# A minibinder against Guillardia theta profilin

The surface of Guillardia theta profilin covered by this binder comprises a helix near the N-terminus, a neighbouring strand and the loop that follows it. In the starting model, the third strand of the 80-residue minibinder paired with the target strand, while side chains around it reached the helix and loop.

Target sequence: MTSKGSWVELLSDIVGTKRFGEAAILSMDGLTYGSTHGFRVRKKEFLLLNRSFLDPASMFEHGLPVNGRKYVGISANPKTLHAKSGPSGVICVRARNCVLVATYYPPTSAPQALITLEEISTEVNIGMYKTDSIDANLLHSIKSRTKDGDDDD

Starting binder: MKLYRNGKVVGEIDLDQYDDVDEVYKEIHKAVKEQFGKEFGQSIDFKKNIIYYFPQDSESEEKDAIYIDAEDIKLFKLRR

Predicted starting complex, target first:
Amino acid sequence: MTSKGSWVELLSDIVGTKRFGEAAILSMDGLTYGSTHGFRVRKKEFLLLNRSFLDPASMFEHGLPVNGRKYVGISANPKTLHAKSGPSGVICVRARNCVLVATYYPPTSAPQALITLEEISTEVNIGMYKTDSIDANLLHSIKSRTKDGDDDD
Amino acid sequence: MKLYRNGKVVGEIDLDQYDDVDEVYKEIHKAVKEQFGKEFGQSIDFKKNIIYYFPQDSESEEKDAIYIDAEDIKLFKLRR
Repeated sequence: MTSKGSWVELLSDIVGTKRFGEAAILSMDGLTYGSTHGFRVRKKEFLLLNRSFLDPASMFEHGLPVNGRKYVGISANPKTLHAKSGPSGVICVRARNCVLVATYYPPTSAPQALITLEEISTEVNIGMYKTDSIDANLLHSIKSRTKDGDDDD
Repeated sequence: MKLYRNGKVVGEIDLDQYDDVDEVYKEIHKAVKEQFGKEFGQSIDFKKNIIYYFPQDSESEEKDAIYIDAEDIKLFKLRR
């Protein structure tokens, strides 16, 4: 399989697992590299979820809002967050150059969602996707910043 | 392939000039950057097969978005 040249291809693979309802691929600063339509991780939501990888206290105490929906925090480590809303939930995985956020609904179980998204993040980390090259225009804008900014779908 | 904004064509990319889908995406992103002049994101409606491009600071993924029919990309990839 040749390396894929855009965040669109990574997003298509996430959706193509058929284990997630919505997904987003975010820069390390919370800009949307790509998302399923209508699924938006807002800047305030990103600040909390990004902090939660190393300091999850607020997520466990107050929940994790994603796309305007509040999830109850279940687990956290430096790579993976899991939060639930009833039988559904959200998984956030920190890869080397992006944060993956995906929601799951029955019949997908939490263990299936966790394993699936973590396996995808491993593929990102070993270079299975051309995510570093596809965003030259967007990454250039971000790299030239003293203003803070991140990508192209 | 046509790029749309608010139901109007705002650009066109001749896919026959390209061999690789990565070149097509680069041309799309170049055109979108010229239209918005700032950072943008994208979202994909997998049911309607539409890709939307929107400024990162926009509250909406559809209002004033540039969009394409992703079927054109799919057909391009199949012919290659």

All structures were predicted, and every effect on binding was judged from how a model rated the interface, with nothing measured. Each round was compared with the parent, the best design up to that point.

## Round 1: Position 39

The substitution E39->Q left the ranking essentially unchanged. In this binder loop, glutamate only grazed target L31, and glutamine brushed L139 and H140 as well. Such marginal contacts apparently gave the charge little to do. The starting design remained the parent.

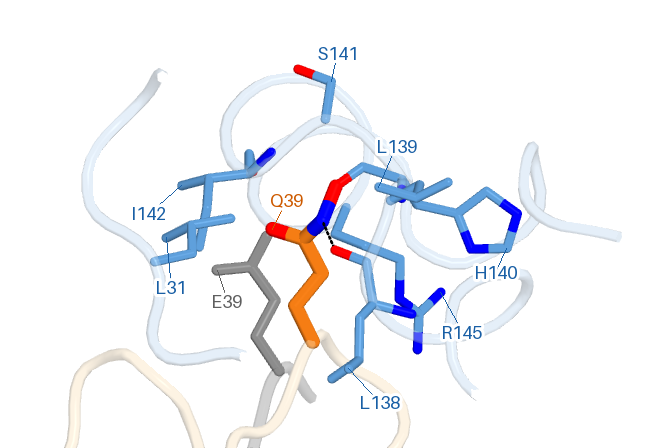
E39->Q near target L31, L139 and H140, with the old side chain gray, the new one orange and target residues blue. In every panel, a dashed line is a polar contact in that particular model; some don't hold up in repeat predictions, and the text doesn't count them.

## Round 2: Positions 11, 39, 42 and 44

Together, G11->K, E39->P, Q42->N and I44->V ranked level with the parent and were not kept. Binder position 11 had no lasting contact, and 39 stayed peripheral. On the third strand, asparagine paired its backbone with target Y33 and S35. Valine preserved isoleucine's packing against target V8 and L11 and its backbone bonds to S35 and H37, suggesting that a smaller branched side chain could serve.

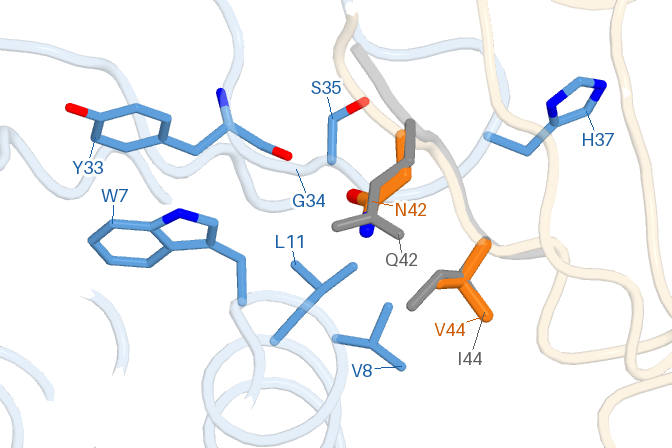
Q42->N and I44->V beside target V8, L11, Y33, S35 and H37.

## Round 3: Position 46

F46->T was expected to reduce affinity sharply. From a loop just past the binder's third strand, phenylalanine had lain against target L11, S12, V15 and T36. Threonine reached only V15, the pose shifted, and binder Q56 lost touch with target L31. The broad ring probably anchored the binder by spanning the target's helix and strand, which a small polar group could not do. The parent was retained.

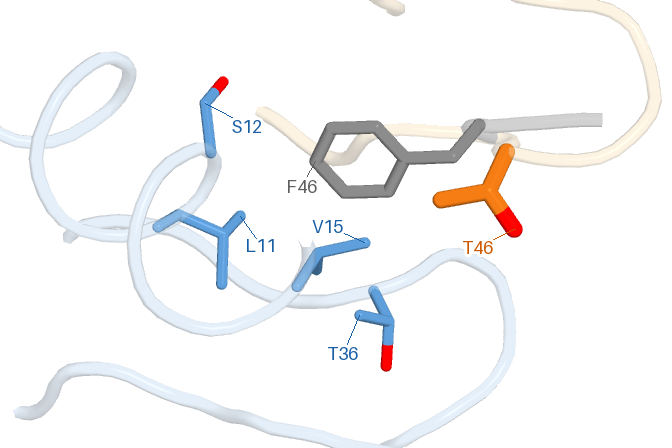
F46->T with target L11, S12, V15 and T36.

## Round 4: Positions 40, 44, 56 and 61

The combination of F40->R, I44->S, Q56->E and E61->G was far inferior by the score and was dropped. No reliable pose emerged. In the parent, binder F40 had scarcely met the target, but I44 covered target V8 and L11, Q56 rested on L31 and T32, and E61 hydrogen-bonded to H37 and the G38 backbone. Removing nonpolar packing and polar bonds at once may have been too much, although no single substitution could be blamed.

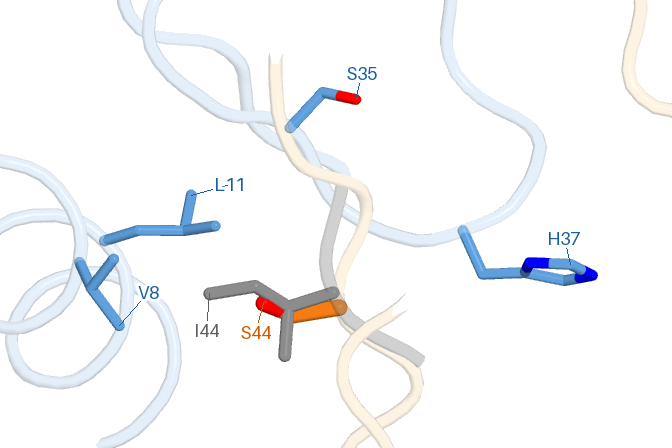
I44->S with target V8, L11, S35 and H37.

## Round 5: Position 70

A70->Y ranked better and gave a new parent. Alanine, in the binder's second helix, had made no persistent contact, whereas tyrosine reached target V8. Added cover for this nonpolar side chain was a possible reason, though the contact alone did not establish the cause.

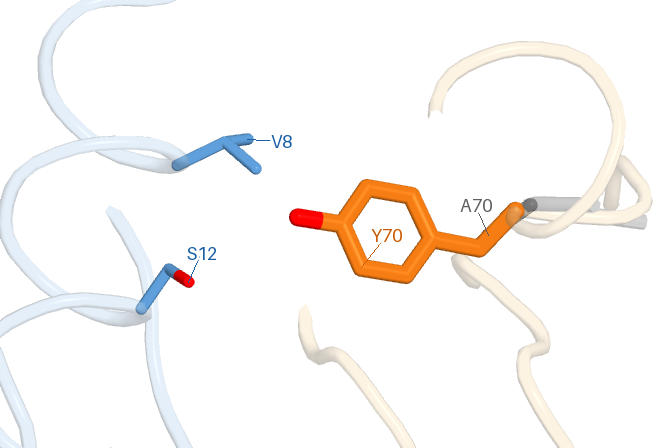
A70->Y near target V8 and S12.

## Round 6: Position 29

With H29->P, predicted affinity hardly moved. Histidine in the binder's first helix had no stable target partner; proline touched target K4, and binder Q42 gained backbone pairing with target T32. Proline tends to disrupt helices, which might have offset these additions. The substitution was not adopted.

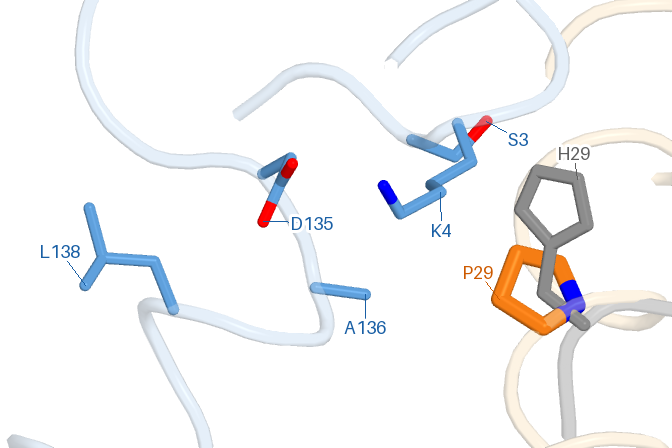
H29->P near target S3, K4 and L138.

## Round 7: Position 25

Y25->R made no clear difference to the score. This residue of the binder's first helix exchanged packing on target V8 for a salt bridge with target E9. The nonpolar contact and the ion pair seemed to be of similar value, and tyrosine stayed.

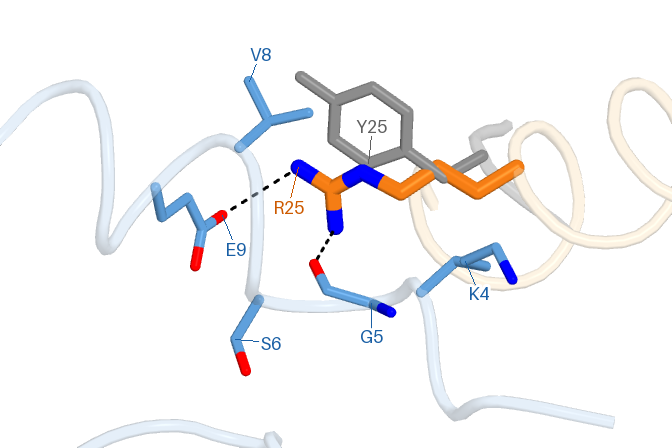
Y25->R beside target S6, V8 and E9.

## Round 8: Positions 38, 39, 46 and 59

A variant bearing K38->R, E39->S, F46->L and E59->K ranked far worse and was discarded. All lay in binder loops. Position 38 remained out of contact, and serine 39 met target L138. Leucine 46 held target S12 and V15 but missed L11 and T36. Reversing the charge at 59 removed a salt bridge to target R42, and binder S43 lost its hold on target H37. The reduced reach at 46 echoed round 3, but its share of the loss was not isolated.

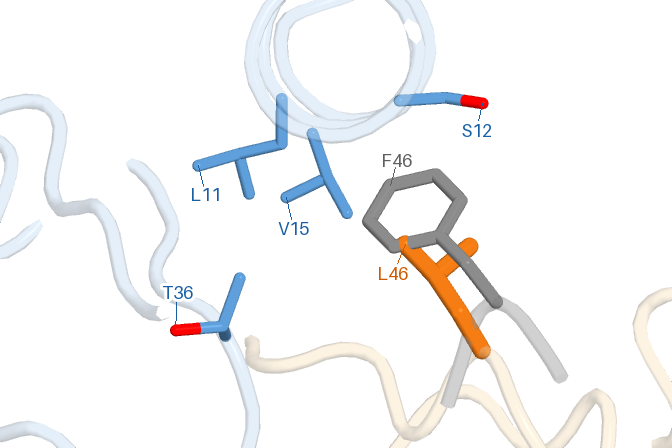
F46->L with target L11, S12, V15 and T36.

## Round 9: Position 42

Q42->L was expected to enhance affinity and was carried forward. Glutamine on the binder's third strand had hydrogen-bonded to the backbone of target Y33 and paired with S35. Leucine paired with both through its own backbone and added packing against target V8 and G34. A compact hydrocarbon side chain evidently suited this gap between helix and strand. Binder E61 also settled against target H37, and binder Y70 gained a hydrogen bond to target S12.

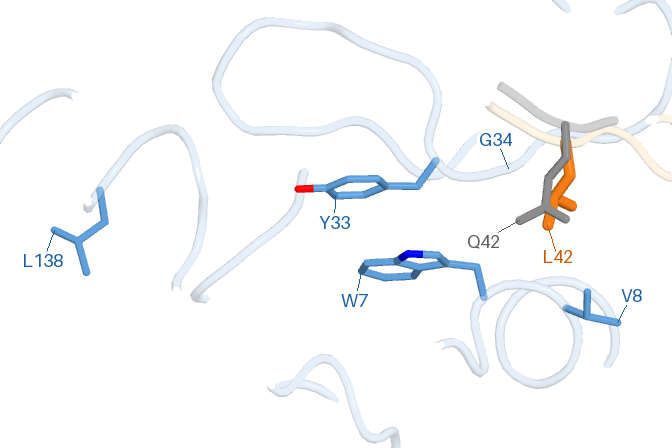
Q42->L among target W7, V8, Y33 and G34.

## Round 10: Position 70

Y70->S scored about the same as the parent, which kept its tyrosine. Serine gave up both the packing on target V8 and the hydrogen bond to target S12. Those contacts therefore seemed dispensable, at least with binder L42 also covering V8, and they did not fully explain the gain in round 5.

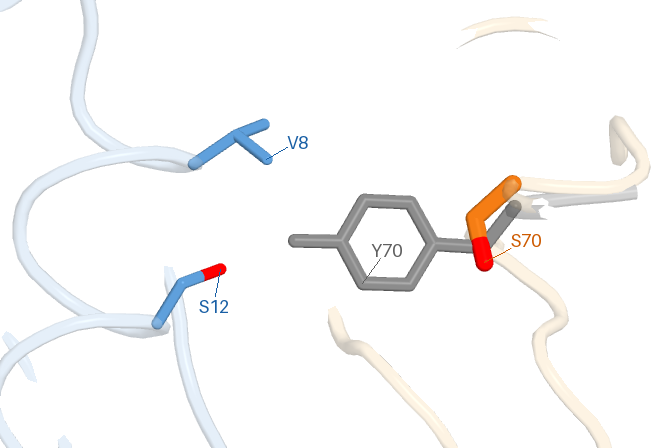
Y70->S near target V8 and S12.

## Round 11: Position 42

L42->Y was inferior by the score, so leucine remained. Tyrosine kept the strand pairing, extended the packing to target W7 and Y33, and hydrogen-bonded to the backbone of target W7 and V8. The richer contacts did not account for the decline. A rigid ring may have crowded the gap, or its hydroxyl may have been costly to bury.

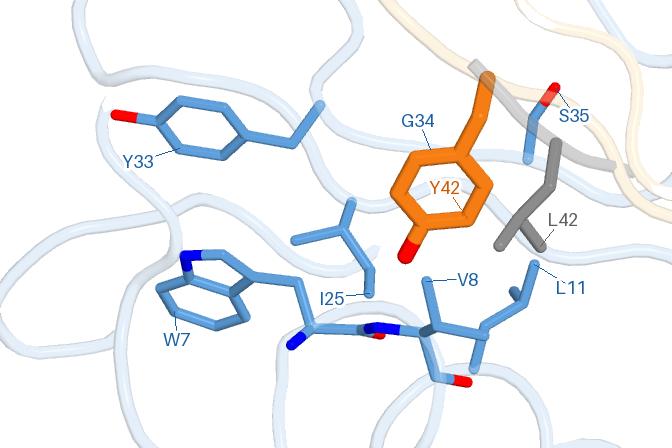
L42->Y among target W7, V8, Y33 and G34.

## Round 12: Positions 51, 53, 70 and 77

Combining I51->G, Y53->R, Y70->F and K77->Y produced a much worse ranking, and the parent stood. The variant could not be placed with confidence. Previously, binder I51 and Y70 had pressed on target V8, binder Y53 had skimmed it, and binder K77 had formed a salt bridge with target E9. Glycine could also have destabilized the binder's fourth strand. Since position 70 had tolerated serine, the other substitutions were the likelier causes.

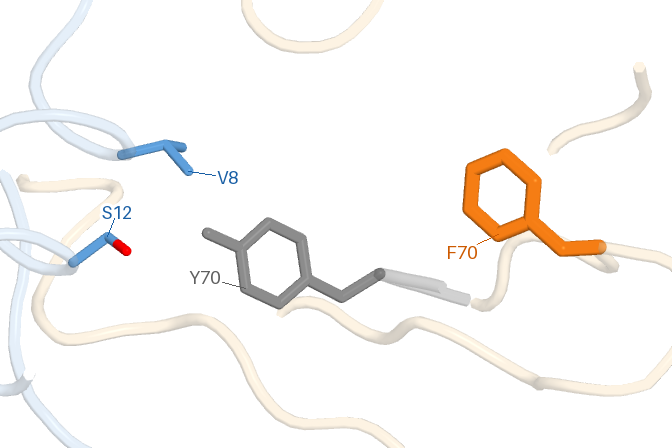
Y70->F near target V8 and S12, with the variant laid onto the parent's pose.

## Round 13: Position 51

A drop in affinity was predicted for I51->M, which was set aside. Methionine on the binder's fourth strand still touched target V8, and binder F54 gained contact with target T32. However, binder V8-facing residue I44 lost its packing there, L42 lost its pairing with target Y33, and E61 no longer rested on target H37. Isoleucine's branched, strand-favoring shape may have supported its neighbours better than a flexible chain did.

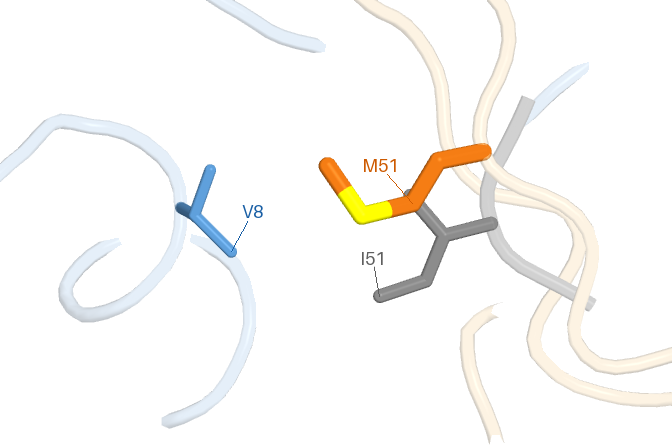
I51->M beside target V8.

## Round 14: Positions 42, 45, 46 and 77

The set L42->F, D45->S, F46->L and K77->E ranked far below the parent and went no further. Phenylalanine 42 spread onto target W7, L11 and Y33, while binder I44, I51 and Y70 all lost contact with target V8. Serine 45 still met target H37, but leucine 46 retained only V15. Glutamate 77 replaced the salt bridge to target E9 with a like charge. Crowding, reduced packing and repulsion could each have contributed.

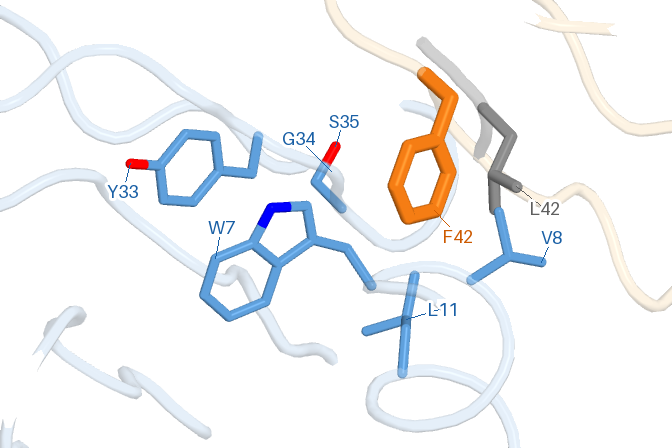
L42->F among target W7, V8, L11, Y33 and G34.

## Round 15: Positions 42, 43, 52 and 70

L42->V, S43->L, Y52->L and Y70->E were jointly expected to reduce affinity greatly, and none was kept. The model found no dependable arrangement for the complex. In the parent, binder S43 had hydrogen-bonded to target H37 and binder Y52 had leaned against it; leucines offer neither a hydroxyl nor a ring. The other substitutions shortened one residue covering target V8 and gave another a charge. These effects could not be separated.

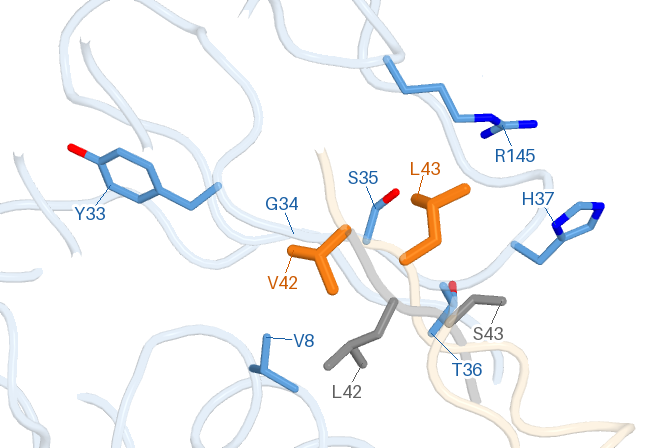
L42->V and S43->L near target V8, G34, S35 and H37.

## Round 16: Positions 22, 33, 39 and 44

With D22->N, K33->F, E39->P and I44->V, the design was superior by the score and replaced the parent. In the binder's first helix, aspartate 22 had bonded to target S3; asparagine bonded to the backbone of S3 and G5 and lay against K4 and G5. Phenylalanine 33 reached target L138, where lysine had lacked a steady partner, and binder H29 gained contact with target I134. Proline 39 stayed clear of the target, and valine 44 kept its strand pairing and V8 contact but lost L11. The new nonpolar packing from the first helix was a plausible benefit, though no substitution was tested alone.

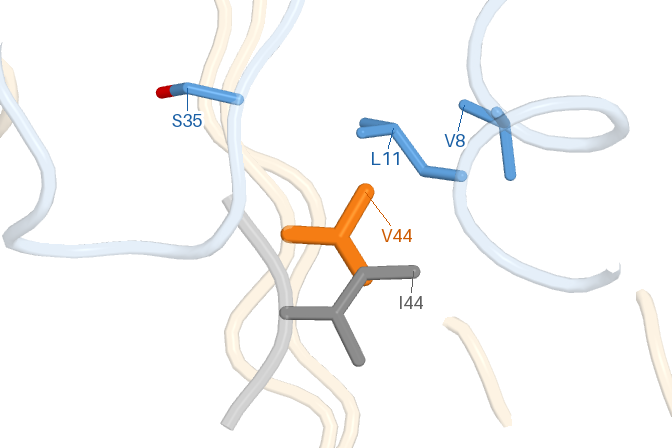
I44->V beside target V8, L11 and S35.

## The resulting design

The design from round 16 was the best overall. It carried D22->N, K33->F, E39->P, Q42->L, I44->V and A70->Y, ranked far better than the start, and had a confidently predicted interface.

Final binder: MKLYRNGKVVGEIDLDQYDDVNEVYKEIHKAVFEQFGKPFGLSVDFKKNIIYYFPQDSESEEKDAIYIDYEDIKLFKLRR

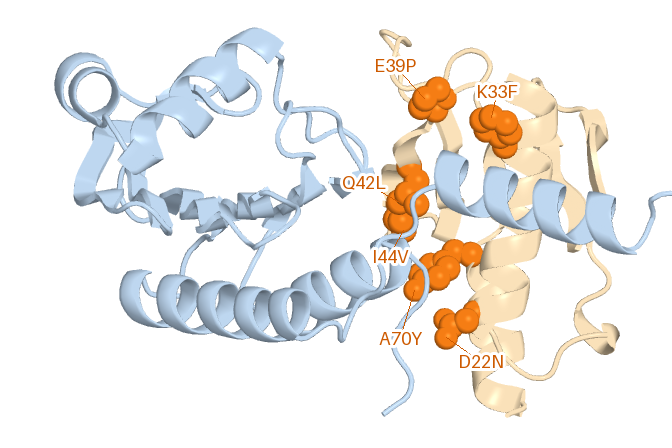
The final complex, with the target pale blue, the binder pale orange and side chains that differ from the start as orange spheres.

## What the target wants

The predictions favored a binder strand paired with target Y33, S35 and H37, with nonpolar side chains gathered around target V8. On the binder, that meant leucine at 42, isoleucine or valine at 44 and isoleucine at 51. Phenylalanine at 46, spanning target L11, S12, V15 and T36, appeared especially important.

The favored designs also surrounded target H37 with binder S43, D45, Y52, E61 and E62, and set binder K77 against target E9, although these positions were never varied singly. Asparagine 22 and phenylalanine 33 extended the interface as part of a favorable group. Tyrosine at 70 improved on alanine but was later replaceable by serine, and positions 25, 29 and 39 tolerated the changes tried.

The models argued against a smaller side chain at 46, tyrosine and possibly other rings at 42, and methionine at 51. More tentatively, they disfavored an acid facing target E9 and the removal of hydrogen-bonding partners for target H37.